# Reading a minibinder's interface with Psb28, one replacement at a time

The starting design is a 67-residue minibinder that wraps around bacterial Psb28, the photosystem II reaction center Psb28 protein. All structures and binding effects described here are computed, and none has been measured.

Target sequence: MTDVLPTIELFDGIAEELDNVSLRRDRQSGTRNVLLRFRALKALDRFNSFRSRFSKAIRLTDSEGAIELWPDSSKLVFGGDDGDELDRVEFVVPIDNEDHWQRFMRFMERYAAANDMTYGDRQA

Starting binder sequence: NPRRGPRQKLSPDQVEELARLAKARGVKVFSVNMSPELRRRAAPVLNPGSEEAEDALYVDEEEFYPQ

Near the binder's N-terminus, R7 and K9 form salt bridges with an acidic patch made of target D84, E85 and D87. The first helix lays binder L18 and L21 against hydrophobic target residues. A short strand and the loop after it then pair with the target's backbone, binder K28, F30 and V32 running alongside target D72 to F78.

Farther on, binder L57 to Q67 form a long ladder of backbone hydrogen bonds with two target segments, V21 to R27 and D116 to G120. From this stretch, binder F64 reaches into a hydrophobic pocket.

Each round makes one replacement in the parent, meaning the best design so far, and is judged against that parent.

## 1. L18→N

Binder L18, in the first helix, rests against target L41 and L76. Replacing it with polar asparagine leaves the modelled interaction about as strong as before.

N18 lies against target S49 and F50 and hydrogen-bonds to the F50 backbone. Contacts shift elsewhere too: binder Q8 gains a hydrogen bond to target D45, while binder V29 leaves target L76. The new polar contacts may offset the lost hydrophobic packing. The parent keeps leucine.

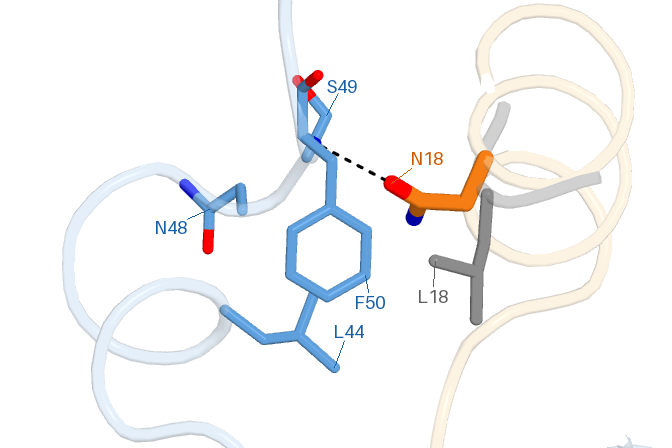
L18→N near target L44, S49 and F50, with the old binder laid onto the new pose, the old side chain in gray, the new one in orange and target residues in blue. These views use one predicted model apiece and draw its polar contacts as dashes; only those that persist from model to model count as bonds in the text.

## 2. S31→A

Alanine replaces binder S31, a loop residue just past the first strand that only grazes target L76. The predicted effect is positive, and A31 is carried forward.

Alanine makes equally little contact with L76. A backbone hydrogen bond appears elsewhere, between binder E61 and target R122, but the local contacts do not explain the gain. One possibility is that the serine hydroxyl is poorly accommodated in this loop.

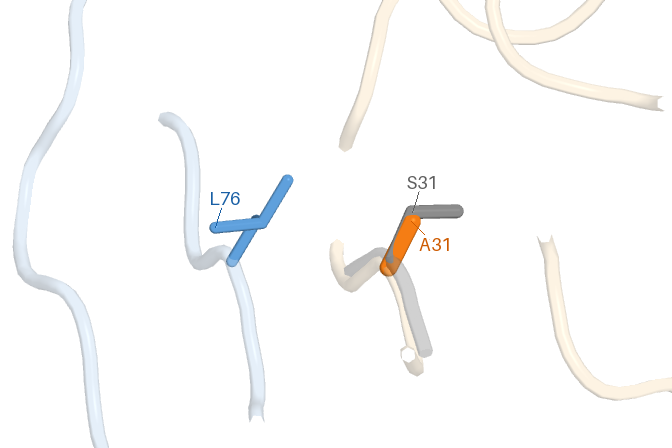
S31→A beside target L76.

## 3. E61→W

In the second strand, binder E61 forms a salt bridge with target R25 and backbone hydrogen bonds with target L23 and R122. With tryptophan here, the predicted effect is neutral.

W61 keeps the backbone bond to L23 and spreads over target L23, R24, R25, R32 and W101. The R25 salt bridge and the R122 backbone bond disappear, as does a salt bridge from binder D60 to R122. Broader packing seems only to repay these polar losses, and E61 stays.

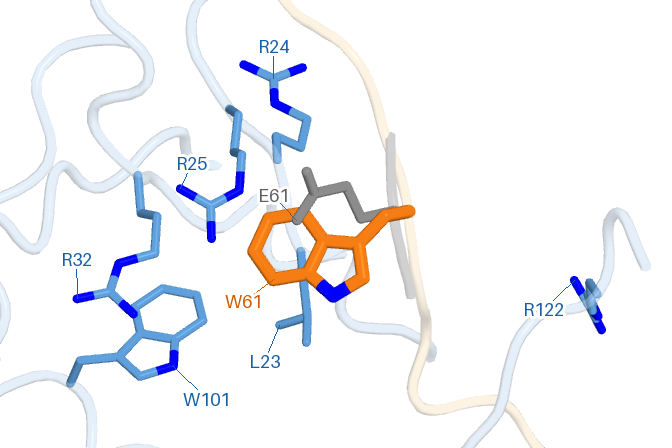
E61→W among target L23, R24, R25, R32, W101 and R122.

## 4. F64→W

Binder F64 occupies the pocket lined by target V21, L23, M105, M108, A112 and Y119. Enlarging it to tryptophan makes no appreciable difference to the modelled interaction.

W64 touches the same residues and keeps the same backbone bonds, while binder E62 loses its hydrogen bond to target Y119. The pocket appears to accept either aromatic side chain, but the larger one finds no new partner. Phenylalanine is retained.

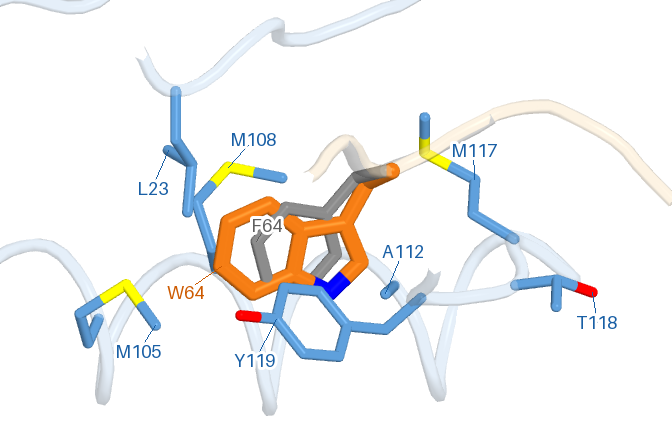
F64→W with target L23, M105, M108, A112 and Y119.

## 5. E62→Y

Tyrosine takes the place of binder E62, which pairs with the backbone of target L23, hydrogen-bonds to target Y119 and sits near the like charge of target D121. The modelled interaction holds steady.

Y62 keeps the backbone pairing and lies against L23, Y119 and D121, without the hydrogen bond to Y119. Relief of charge repulsion may balance the loss of that bond. The parent is unchanged.

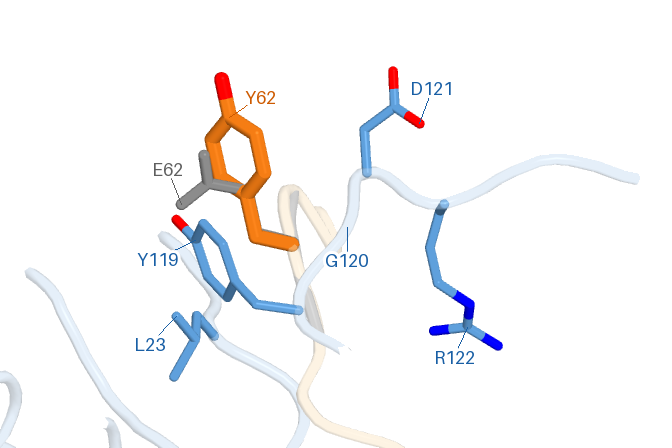
E62→Y beside target L23, Y119 and D121.

## 6. E51→A

Binder E51, in the loop before the third helix, leans on target K75. When it is trimmed to alanine, the modelled interaction gets stronger, so A51 joins A31 in the parent.

Alanine still touches K75, and no new contact accounts for the result. Removing an acid beside a lysine might look costly, but this pair has no salt bridge to lose. Perhaps alanine provides the contact without the cost of confining a flexible, charged side chain.

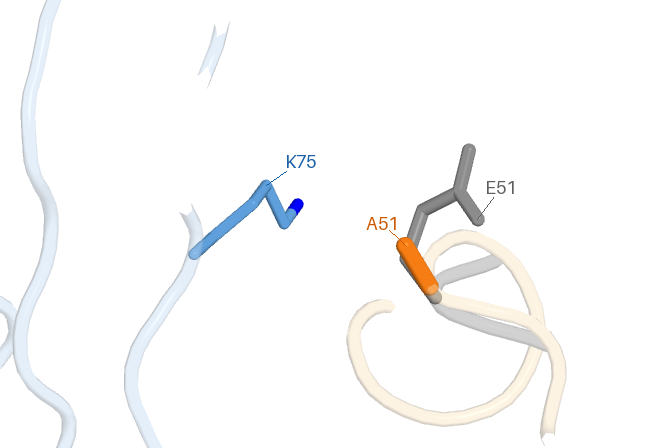
E51→A next to target K75.

## 7. K28→L

In the first strand, binder K28 makes backbone hydrogen bonds with target D72 and S74 and touches target S73. Replacing it with leucine has a negative predicted effect, and lysine stays.

L28 preserves all of those contacts, which points to the character of the side chain. A positive charge may be useful near acidic D72 even without a salt bridge, or leucine may simply suit these polar surroundings poorly.

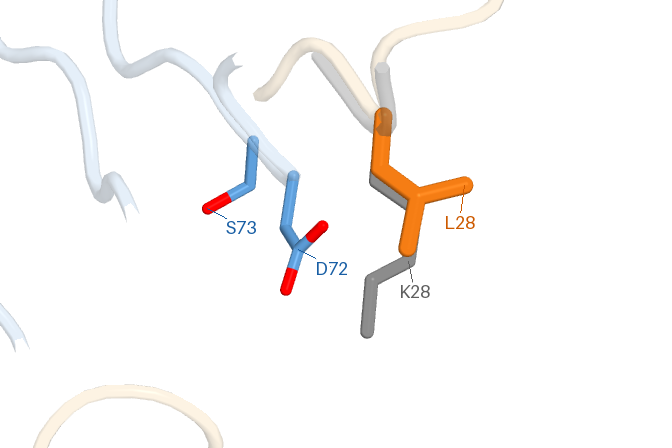
K28→L alongside target D72 and S73.

## 8. L57→D

Binder L57, in the third helix, meets target R27 through a backbone hydrogen bond. With aspartate in its place, the modelled interaction gets weaker.

D57 keeps that bond but forms no salt bridge with the arginine, so the contacts leave the decline unexplained. Aspartate favors helices much less than leucine does and might unsettle the approach to the second strand. The parent retains L57.

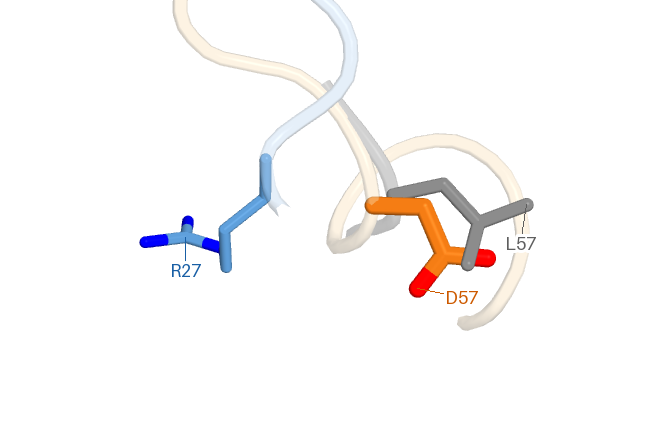
L57→D with target R27.

## 9. A31→E

Binder A31, which just brushes target L76, is changed to glutamate. The predicted effect is neutral, and alanine remains.

E31 also has only marginal contact with L76. Since a long, charged residue does about as well as alanine, small size is unlikely to explain round 2. Losing serine may matter more than which of these residues replaces it.

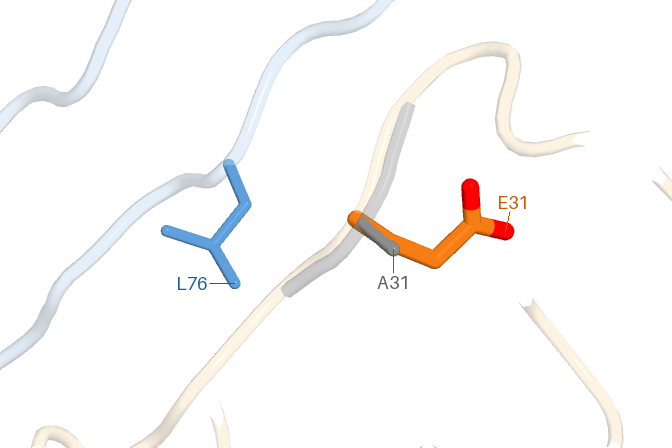
A31→E beside target L76.

## 10. E62→Y

Tyrosine is tried again at binder position 62, now in the parent carrying A51. The glutamate still touches target L23 and hydrogen-bonds to target Y119, close to target D121. The modelled interaction is essentially unchanged.

As in round 5, Y62 gives up the hydrogen bond to Y119 and adds packing against D121. This time binder E17 also meets target R51, and binder E63 meets target N20. The trade appears even in both backgrounds, and E62 is kept.

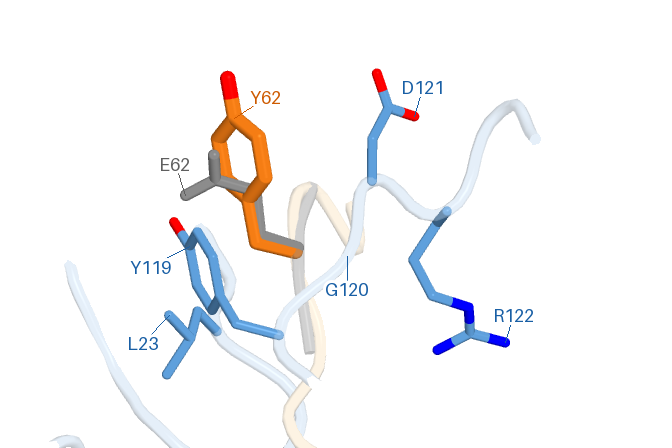
E62→Y near target L23, Y119, D121 and R122.

## 11. Y65→R

Binder Y65, in the second strand, rests on target T118 and pairs with its backbone. Arginine at this position neither strengthens nor weakens the modelled interaction noticeably.

R65 keeps the pairing, while its packing moves to target Q123. Binder F64 also gains a backbone hydrogen bond to target N20. The backbone bond that both residues share may be the main contribution of position 65. Tyrosine stays.

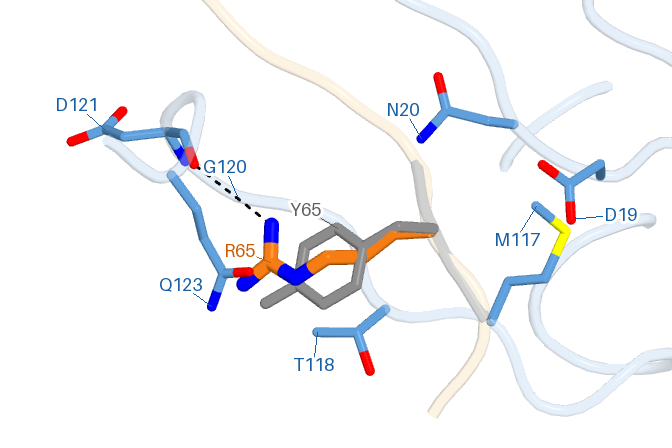
Y65→R with target D19, N20, T118 and Q123.

## 12. K28→R

Arginine replaces binder K28, which lies against target S73 and bonds to the backbone of target D72 and S74. The predicted effect is negligible, so the parent keeps lysine.

R28 reproduces these contacts, as leucine does in round 7. That the two basic residues fare alike while leucine fares worse supports a preference for positive charge, or at least polarity, in this pose.

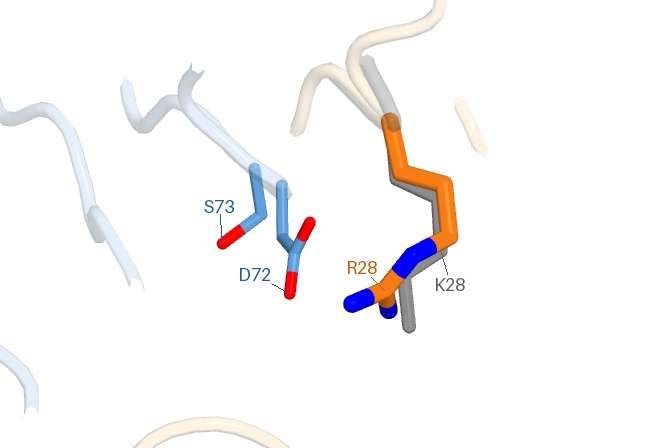
K28→R alongside target D72 and S73.

## 13. L18→M

In the current parent, binder L18 sits against target L76. Exchanging it for methionine leaves the modelled interaction at about the same strength.

M18 keeps L76 and also reaches target L44. With leucine, methionine and asparagine all giving similar results, this helix position seems to tolerate several ways of meeting the target. L18 remains.

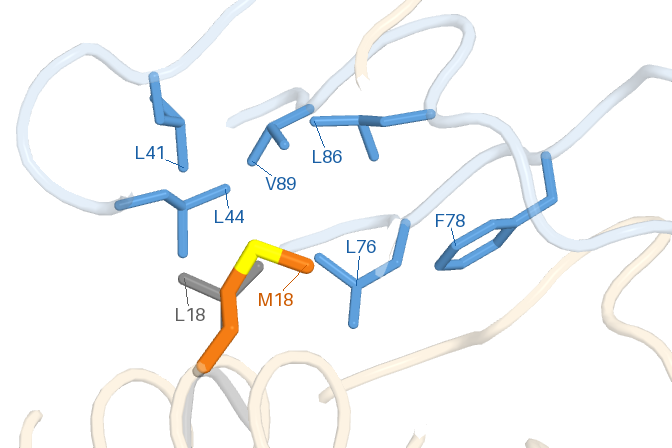
L18→M among target L41, L44, L76 and F78.

## 14. E62→D

Binder E62, in contact with target L23 and Y119 and near target D121, is shortened to aspartate. The predicted effect is neutral.

D62 preserves the backbone pairing with L23, the hydrogen bond to Y119 and the closeness to D121's like charge. Elsewhere, binder E17 picks up target R51. Glutamate, aspartate and tyrosine all pair with L23, which suggests that the backbone matters more here than the side chain. The replacement is not carried forward.

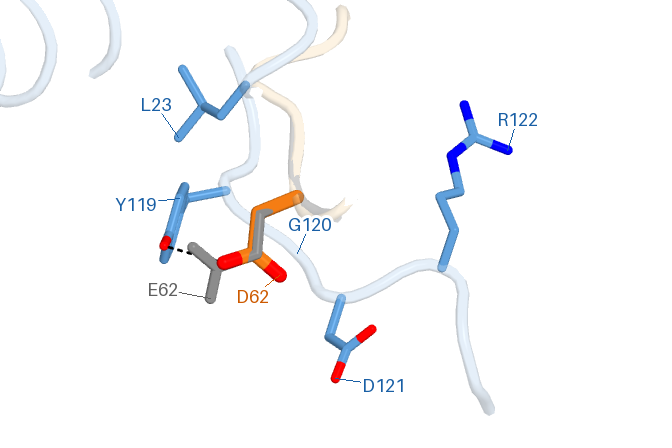
E62→D beside target L23, Y119 and D121.

## 15. V32→R

Binder V32, in the loop after the first strand, lies against target K75 and V77 and forms backbone hydrogen bonds with target L76 and F78. It is replaced with arginine. The modelled interaction gets stronger, and R32 enters the parent.

R32 itself only skims F78, and the neighboring strand slips by two residues. Binder F30 takes over the pairing with target L76 and F78, while binder K28 now pairs with target S74 and L76. Binder L18 gains contact with target F78 as binder L10 trades it for target E85, and binder R4 forms a salt bridge with target D19. Binder R25 and V27 lose their respective contacts with target S55 and P71.

The benefit probably comes from this altered pose, since arginine contributes so little direct contact. A replacement can change how a whole segment sits, so its neighbors deserve as close a look as the residue itself.

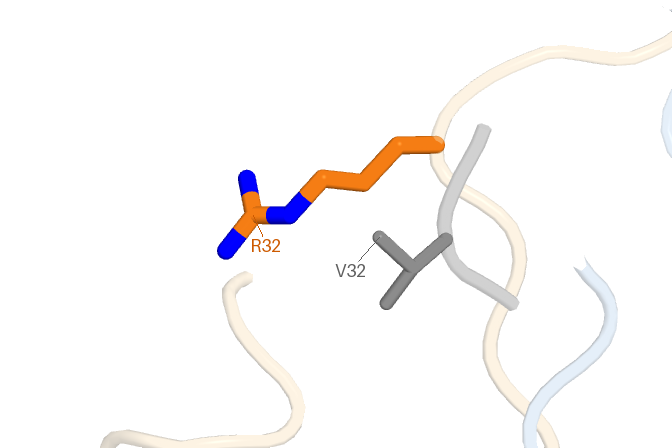
V32→R with the old binder laid onto the new pose and no target residue close enough to be drawn.

## 16. S35→N

In the new parent, binder loop residue S35 makes a backbone hydrogen bond with target D82. Asparagine here has no clear predicted effect.

N35 keeps the bond and adds packing against D82. Meanwhile binder R3 meets target E17, and binder R4 loses its salt bridge with target D19 and its packing against target R39. These gains and losses may cancel, and serine stays.

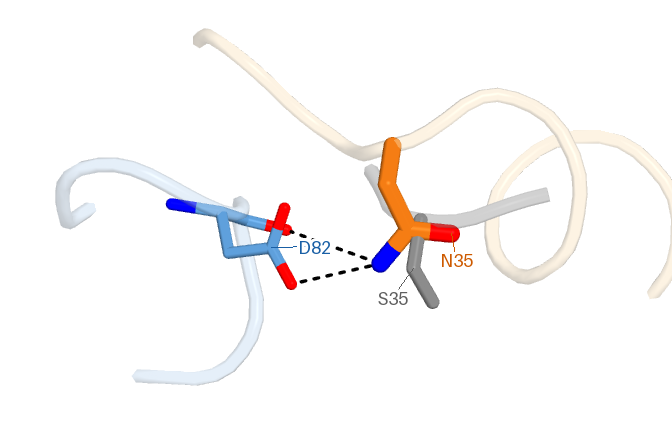
S35→N next to target D82.

## 17. Q67→I

The binder's C-terminal Q67 touches target D116 and pairs with its backbone. After replacement with isoleucine, the modelled interaction is much the same.

I67 keeps both contacts and extends over target M117 and T118. Binder R4 loses its salt bridge with target D19 but also leaves the like charge of target R39. Extra packing may be worth little at a chain end, which tends to be mobile. The parent keeps Q67.

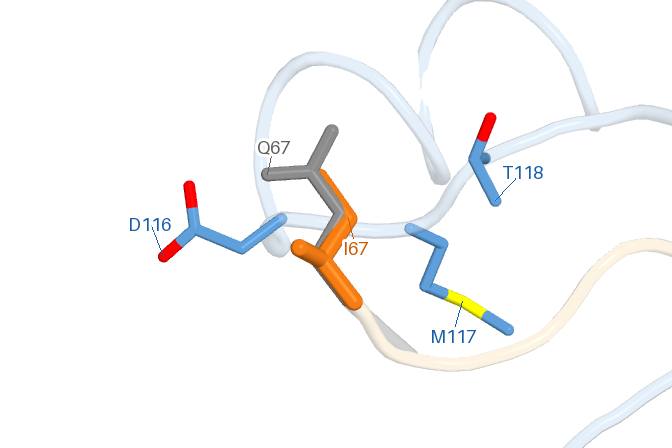
Q67→I with target D116, M117 and T118.

## The resulting design

The best design is the parent from round 15, carrying S31→A, E51→A and V32→R. Its modelled interaction is far stronger than that of the starting design, and its interface is predicted with confidence.

Final binder sequence: NPRRGPRQKLSPDQVEELARLAKARGVKVFARNMSPELRRRAAPVLNPGSAEAEDALYVDEEEFYPQ

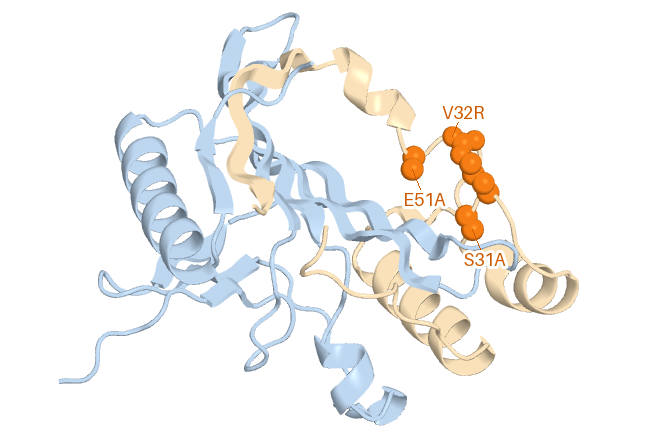
The whole final complex, with the target in pale blue, the binder in pale orange and the side chains that differ from the start as orange spheres.

## What Psb28 wants from a binder

The predictions favor a binder that pairs with the target's backbone in two places. Binder K28 and F30 follow target S74 to F78, while binder L57 to Q67 engage target V21 to R27 and D116 to G120. Along the longer stretch, an aromatic residue at binder position 64, either phenylalanine or tryptophan, fills the pocket around target M105, M108 and Y119. Binder positions 61, 62, 65 and 67 accept the alternatives tried, all of which keep backbone pairing, but added packing there brings no predicted gain.

Around these strands, the favored model places basic binder R7 and K9 against target D84, E85 and D87, and hydrophobic binder V15, L18 and V29 around target F78. Of these positions only 18 is varied, and it is tolerant in the earlier pose.

The predicted gains come from binder loops: alanine at 31, where glutamate does about as well, alanine at 51, and arginine at 32, which accompanies a shifted strand pairing. The predictions also favor lysine or arginine at binder position 28, at least before that shift, and leucine at 57. The replacements they argue against are leucine at 28 and aspartate at 57, both of which weaken the modelled interaction even though their backbone bonds remain intact.